The surface covered by this binder is a patch of beta strands and adjoining loops, where tryptophans and aliphatic side chains lie among serines and charged residues. It belongs to bacterial ferrous iron transport protein A, and the binder is a nanobody. All structures and outcomes described here come from a model, and none has been checked by experiment.

Target sequence: MRTSKVRSSSIWIWEEGKVPSRLRERLRPGQRVLLRVLRRLGEGRVLARVMGLQVVLESELPLSVGDTHWAIVGHLGDPIILRLCKAEGRGVDVLG

Starting nanobody: EVQLVESGGGLVQPGGSLRLSCAASGYGTSIFLYGWYRQAPGKGREFVAAITELGRTHYADSVKGRFTISRDNSKNTVYLQMNSLRAEDTAVYYCAAFDDENVALTYWGQGTQVTVSS

Modelled complex:
């Protein structure tokens, strides 16, 4: 039932520098946003483009460079928390 | 519902140590991140440390090297070991838990006071 217990589908962005604060200003709770993975940084971290900004995010799921993912904005504090939409599947048009 | 109860706060001299505990109870959904936050008089609540379900940690710059967050293997208790305490660490410390399936839900404890004073 609770598949996220093993690995979370949430991603989070820690406040390091000015870019996360600027991203926070562009987001609203519940908003659906697109992210593009630009580079792996190790230790579960990737550089991604979100809302026109390059930000470092953490994920427990493997994210491949070049992929795009829909995510839902949840927490807008520190950290900023987004939830990856699970329905990135083939043949099913469920984008979140 | 997840309930969080902090304990272990108290009065300590500069340079001393305290270990805070956050006991989680009740049945929530998918908690993926536990965090410690603190609020000093006249300031907003600030991030201190966090630990993920898989055990990855993150620390505010102001506490790196002095504080260590950890989890009990039973996954019901999160700890904050605070060493080399300074007057600036004086605050009410709060435990938080973040739900993976409802990202708008954040659970907070009632807080435990830490006072660092000569």
């Amino acid at each position: 039932m609770r598949t996220s217990k093993v690995r979370s589908s949430s991603i989070w962005i820690w406040e390091e520098g000015k870019v996360p604060s600027r991203l926070r200003e562009r987001l609203r709770p519940g908003q659906r946003v697109l992210l593009r993975v630009l580079r792996r940084l190790g230790e579960g971290r990737v550089l991604a483009r979100v809302m026109g900004l390059q930000v470092v995010l953490e994920s427990e799921l493997p994210l491949s460079v070049g992929d795009t993912h829909w995510a839902i904005v949840g927490h807008l504090g520190d950290p900023i928390i987004l939830r990856l939409c699970k329905a990135e599947g083939r043949g099913v048009d469920v984008l979140g | 519902e997840v309930q969080l109860v902090e304990s272990g706060g108290g009065l300590v001299q500069p340079g001393g140590s305290l270990r805070l505990s956050c006991a989680a109870s009740g049945y929530g959904t998918s908690i993926f991140l536990y965090g410690w936050y603190r609020q000093a008089p006249g300031k907003g609540r600030e991030f201190v440390a966090a630990i993920t379900e898989l055990g990855r940690t993150h620390y505010a710059d102001s506490v790196k090297g002095r504080f260590t967050i950890s989890r009990d293997n039973s996954k019901n208790t999160v700890y904050l070991q605070m060493n080399s305490l300074r007057a600036e660490d004086t605050a009410v410390y709060y435990c938080a838990a973040f739900d993976d399936e409802n990202v708008a839900l954040t659970y907070w404890g009632q807080g435990t006071q830490v006072t660092v004073s000569s």

Residues are numbered sequentially along each chain, not by an antibody scheme. At the start, the binder's Phe32 in CDR1 lay against the target's Ser8, Ser10, Trp12 and Ile81, while the binder's Phe47, Ala50 and His58 gathered around the target's Trp14. CDR3 reached the target's Ser8 and Ser10 and the strands carrying His75 and Ile81. Each round was built on, and compared with, the best design so far.

The first round paired S30F in CDR1 with L54Q in CDR2, and computed binding went down. Ser30 had only grazed the target's Arg2, whereas phenylalanine rested on Val6. Glutamine lay against the target's Glu60, as leucine had. These contacts do not explain the decline, and both changes were dropped.

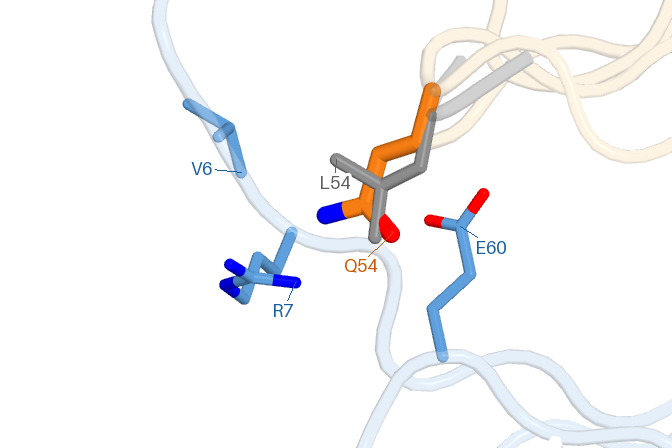
L54Q is shown with the target's Val6, Arg7 and Glu60; in close-ups the old side chain is gray, the new one orange and the target's residues blue. Throughout, dashed lines are the polar contacts of just the one model drawn; the text goes by what most predictions agree on, which may be fewer bonds.

L33V in CDR1 and D100T in CDR3, tried together, were predicted to be very damaging. The model could no longer place the binder with confidence. Leu33 had made only faint contact with the target's Trp14 and Pro79, but Asp100 had hydrogen-bonded to Ser8 and Ser10. Removing a carboxylate so well suited to serine hydroxyls is a plausible cause, though the valine may have contributed.

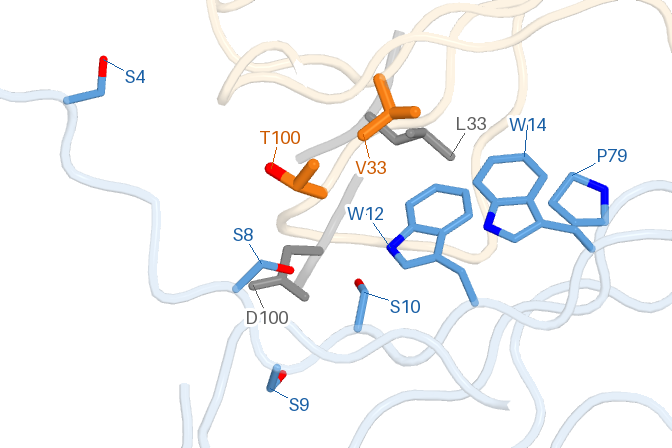
D100T and L33V are shown with the target's Ser8, Ser10, Trp14 and Pro79.

Next came L33F with T52E in CDR2, a pair predicted to impair binding severely. Again no reliable binding geometry emerged. Thr52 had touched the target's Trp12 and hydrogen-bonded to Glu60, so a glutamate there might be repelled by its former partner. Crowding by the larger Phe33 is also possible. The starting design remained the best so far.

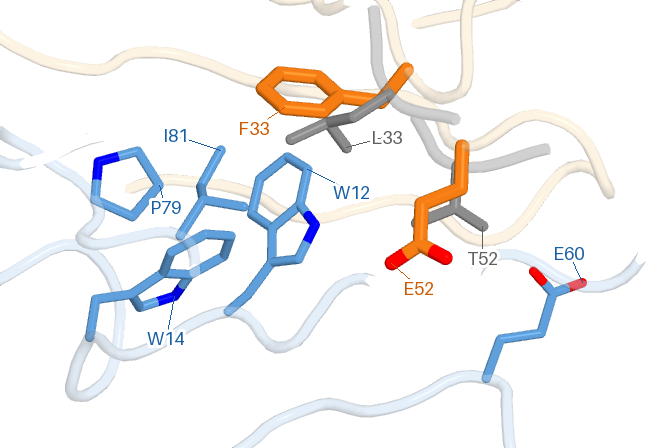
T52E and L33F are shown with the target's Trp12, Trp14, Glu60 and Pro79.

With E53R in CDR2 and A104F in CDR3, computed binding went up. Glu53 had skimmed the target's Lys5, Val6 and Glu60; arginine hydrogen-bonded to the Val6 backbone and leaned on Ser8. Ala104 had lacked a lasting contact, while phenylalanine covered the target's Gly30, Ile72 and Gly74. The binder also shifted, bringing its Leu33 onto Trp14 and its Arg56 to the Glu43 backbone. Reversing a charge near Glu60 and covering a nonpolar patch could each have helped, and both changes were carried forward.

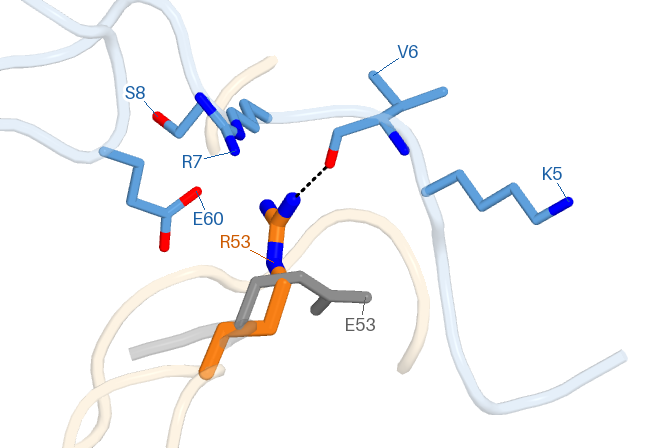
E53R is shown with the target's Lys5, Val6, Ser8 and Glu60.

The following round combined H58V in CDR2 with F104S and was predicted to weaken binding. Valine kept histidine's contact with the target's Trp14 but did not reach Glu16. Serine gave up the ring's coverage of Gly30 and Ile72 and only brushed Gly74. Both smaller side chains covered less of the target, so either could be responsible, and neither was kept.

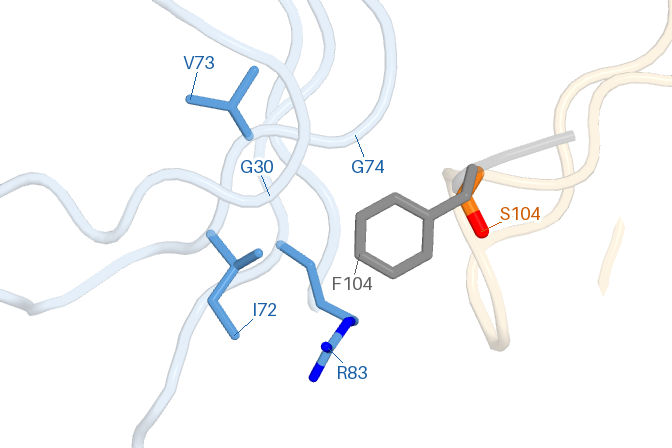
F104S is shown with the target's Gly30, Ile72 and Gly74.

F98Y, in CDR3, was predicted to be harmless but brought no gain. Tyrosine sat against the target's His75 and Ile81 just as phenylalanine had. The shared ring apparently did the work, with no partner evident for the added hydroxyl. Phe98 stayed.

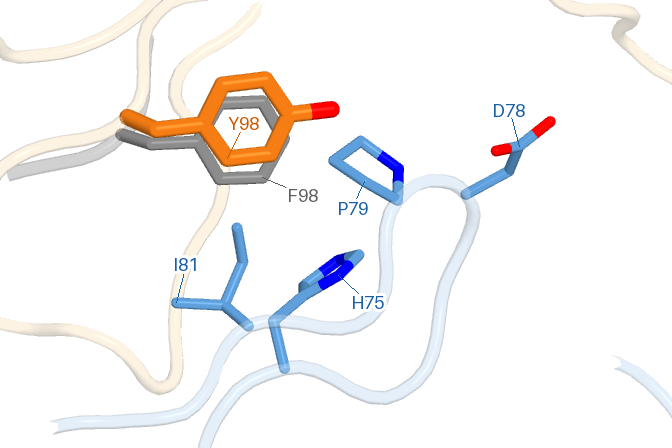
F98Y is shown with the target's His75, Pro79 and Ile81.

V103I, further along CDR3, was predicted to strengthen binding. Valine had touched the target's Gly74 and Arg83. Isoleucine, one carbon larger, also reached Ile72 and Ile81, and its backbone hydrogen-bonded to that of His75. The binder's Phe98 moved from His75 to Pro79, and its Phe47 lost touch with Asp78. The extra carbon probably filled nonpolar space while seating the loop against the target's strand. This became the best design so far.

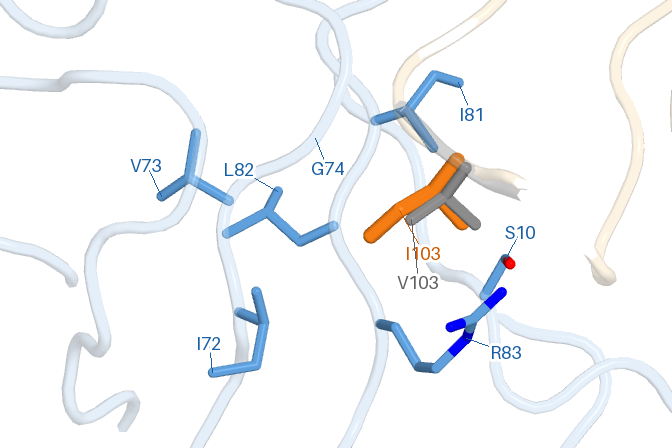
V103I is shown with the target's Ile72, Gly74, Ile81 and Arg83.

Computed binding fell sharply with F104R. In the best design so far, the phenylalanine lay over the target's Pro29, Gly30 and Gly74. Arginine kept Pro29 and Gly74 but missed Gly30, and the neighboring Ile103 lost its backbone bond to the target's His75. Glycines leave the main chain exposed, which likely suits a flat ring better than a flexible, charged side chain with no acidic partner. Phe104 was retained.

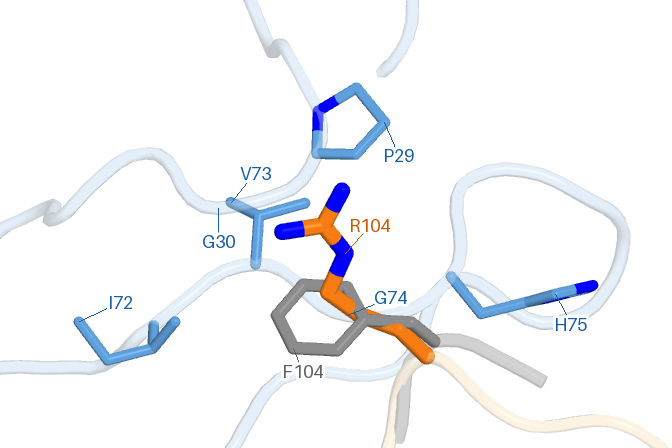
F104R is shown with the target's Pro29, Gly30, Gly74 and His75.

The CDR3 change N102D was predicted to be harmful. Asparagine had been in marginal contact with the target's Arg83, and aspartate, despite its complementary charge, formed no stable contact at all. The binder's Ile103 lost its backbone bond to His75, and Phe98 slipped off Pro79. The change may have disturbed how the loop sat, and it was discarded.

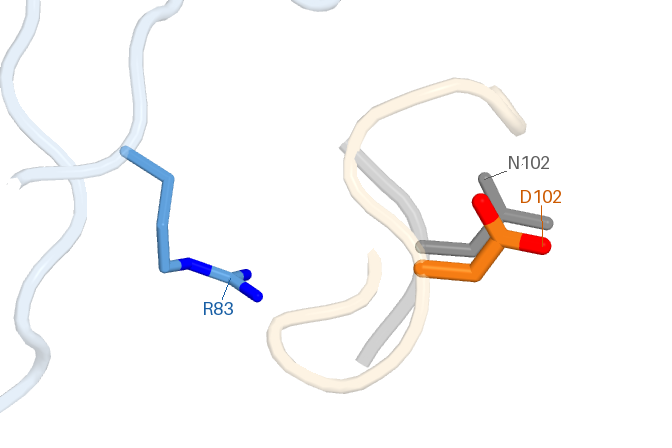
N102D is shown with the target's Arg83.

L33F returned alongside D100G, and the pair was predicted to weaken binding greatly. Phe33 met the target's Trp12 in place of leucine's partners, Trp14 and Pro79. Asp100 had bonded to the target's Ser8 and Ser10 and, through its backbone, to Arg83; glycine offered only a backbone bond to Ser8. The binder shifted, and its Phe32 came away from Ser10, Trp12 and Ile81. The damage cannot be divided between the changes, and both were dropped.

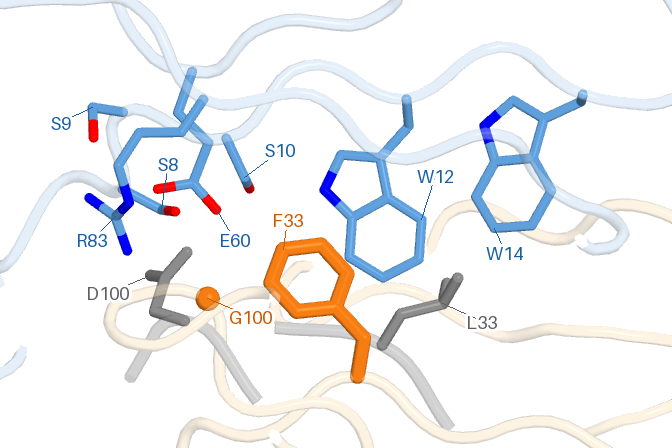
D100G and L33F are shown with the target's Ser8, Ser10, Trp12, Trp14 and Arg83.

F32Y, in CDR1, was predicted to impair binding. Tyrosine left the target's Ser10, Trp12 and Ile81 and lay against Val6 and Ser8. The binder's His58 gained hydrogen bonds to Trp14 and Glu58, but Ile103 lost its bond to His75. A hydroxyl that was tolerated at position 98 seems not to fit this partly hydrophobic site, so Phe32 stayed.

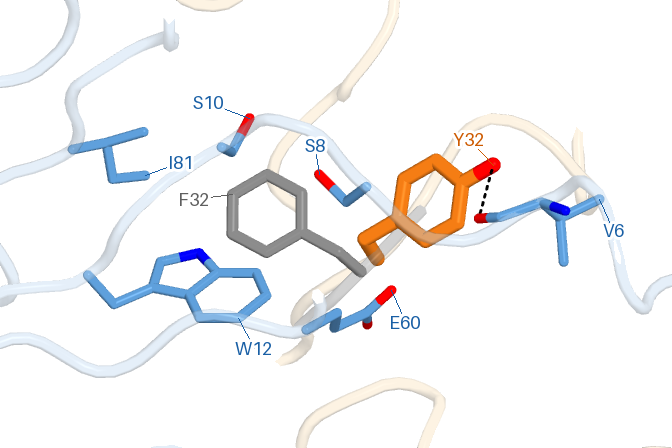
F32Y is shown with the target's Val6, Ser8, Ser10, Trp12 and Ile81.

With I103M, computed binding went down. Methionine still touched the target's Ile72, Gly74 and Arg83 and added Val73, but it lost Ile81 and the backbone bond to His75. Taken with the valine result, this suggests that the site favors a branched side chain just long enough to reach Ile81. Isoleucine was kept.

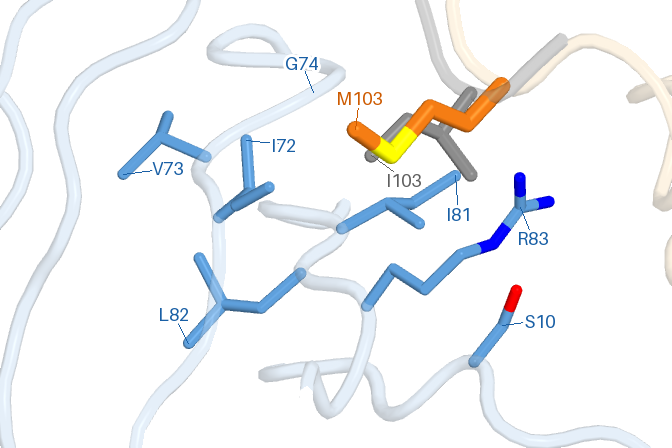
I103M is shown with the target's Ile72, Val73, Gly74, Ile81 and Arg83.

D100P, made alone, was predicted to be damaging. Aspartate's network with the target's Ser8, Ser10 and Arg83 shrank to a backbone bond with Ser10. As in the glycine round, the binder's Phe32 lost Ser10, Trp12 and Ile81, this time with Leu33 unchanged. Asp100 therefore may help hold CDR1 in place, although proline's rigid backbone could impose its own cost. The aspartate remained.

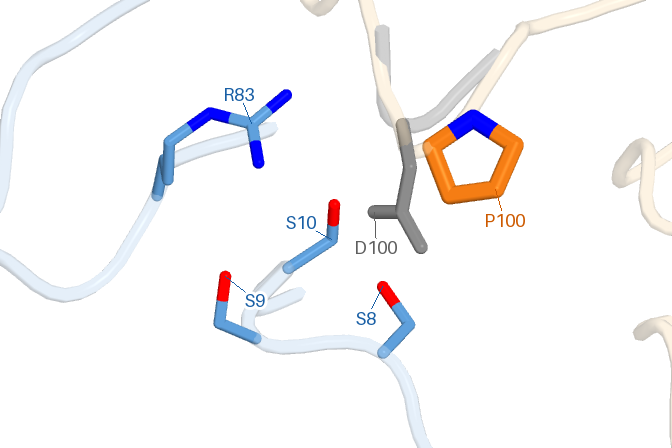
D100P is shown with the target's Ser8, Ser10 and Arg83.

When R56V in CDR2 was combined with F104M, computed binding dropped steeply. Arg56 had formed a salt bridge with the target's Glu58 and a hydrogen bond to the Glu43 backbone; valine scarcely reached Glu58. Methionine held on to Pro29 but uncovered Gly30 and Gly74. A charge pair and the ring's broad contact vanished together, so neither can take the blame alone. Both changes were rejected.

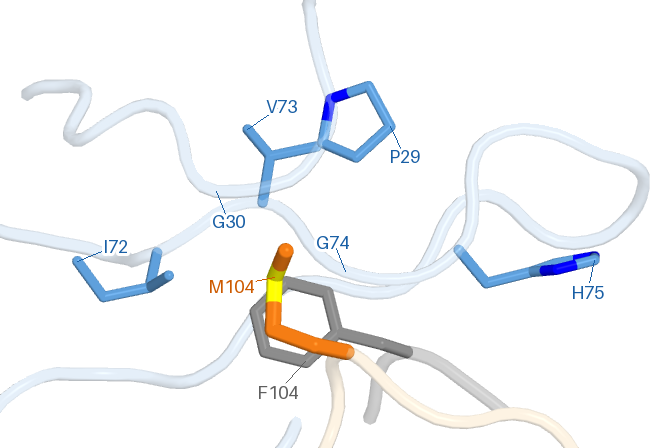
F104M is shown with the target's Pro29, Gly30 and Gly74.

H58R was predicted to improve binding. Histidine had rested against the target's Trp14 and Glu16. Arginine preserved the Trp14 contact and formed a salt bridge with Glu16, although the binder's Thr52 lost touch with Trp12. Its long stem and charged tip appear well matched to a tryptophan with an acidic neighbor. This became the best design so far.

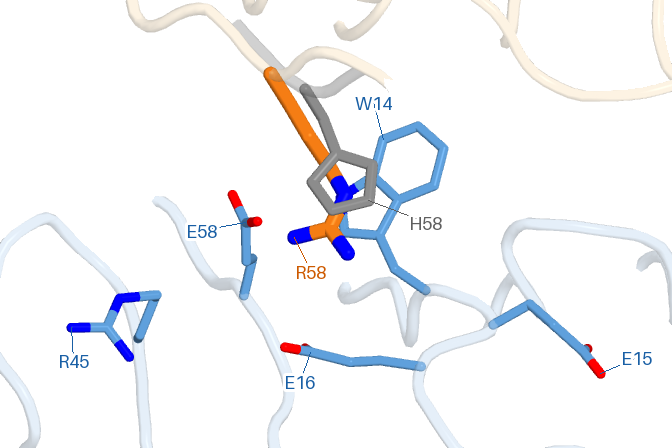
H58R is shown with the target's Trp14, Glu16 and Glu58.

At the same position, R58Y was predicted to be very harmful. Tyrosine touched the target's Trp12, Trp14 and Glu58 and hydrogen-bonded to that glutamate. However, the salt bridge to Glu16 disappeared, as did one that the binder's Arg53 had by then formed with Glu60. The new contacts apparently could not replace these charge pairs, and Arg58 was kept.

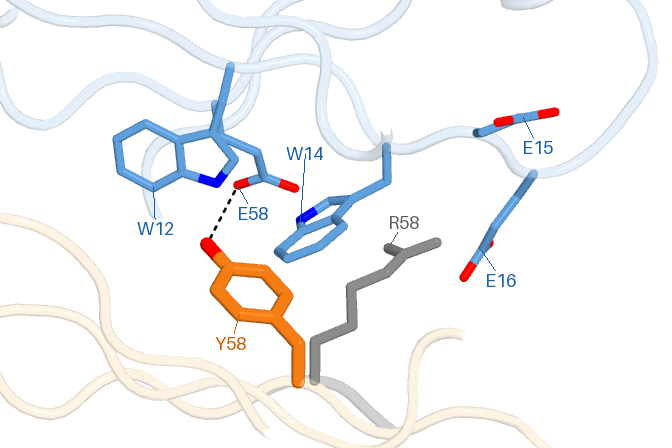
R58Y is shown with the target's Trp12, Trp14, Glu16 and Glu58.

L54G was predicted to be tolerated, leaving binding about level. Glycine made only slight contact with the target's Glu60, on which leucine had rested, and the binder's Leu33 lost Pro79. A hydrophobic side chain against a glutamate probably contributed little. With nothing gained, Leu54 stayed.

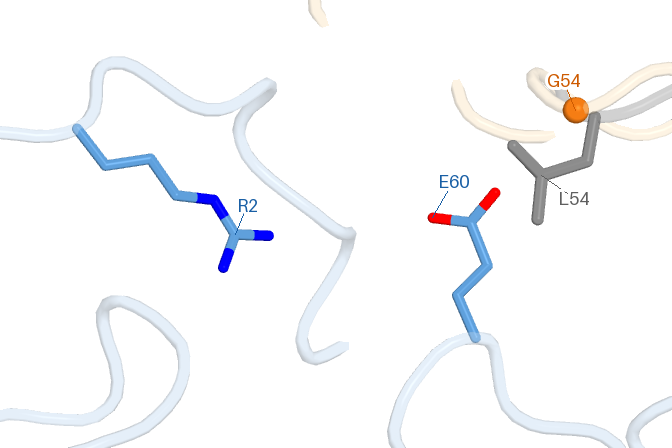
L54G is shown with the target's Arg2 and Glu60.

The best design overall thus carried E53R, H58R, V103I and A104F. It was predicted to bind far better than the starting nanobody, and its interface was modelled with confidence.

Final nanobody: EVQLVESGGGLVQPGGSLRLSCAASGYGTSIFLYGWYRQAPGKGREFVAAITRLGRTRYADSVKGRFTISRDNSKNTVYLQMNSLRAEDTAVYYCAAFDDENIFLTYWGQGTQVTVSS

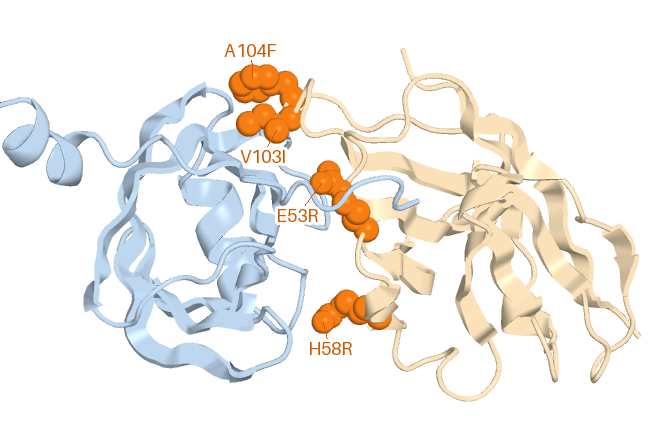
The whole final complex is shown with the target in pale blue, the binder in pale orange and the side chains that differ from the start as orange spheres.

For this target, the predictions favor close nonpolar packing bordered by specific polar contacts. The binder's Phe32 suits the target's Trp12 and Ile81, and an aromatic ring at position 98 suits Ile81 and its neighbors. Ile103 fits by Gly74, Ile81 and Arg83, with its backbone bonded to His75, and Phe104 covers Pro29, Gly30 and Gly74. The target's Ser8 and Ser10 favor the binder's Asp100. Its acidic side favors arginine: the binder's Arg58 pairs with Glu16 while resting on Trp14, Arg53 with Glu60, and Arg56 with Glu58, though only Arg58 was tested in isolation.

The predictions argue against tyrosine at binder positions 32 or 58, proline at 100, aspartate at 102, methionine at 103 and arginine at 104. Changes at 33 and 52 fared badly but were only tried in pairs, while 54 could lose its side chain at little cost. Above all, the predictions disfavor changes that pull Phe32 from its site, loosen CDR3 from the target's His75 strand or give up the salt bridges, even when new contacts appear elsewhere.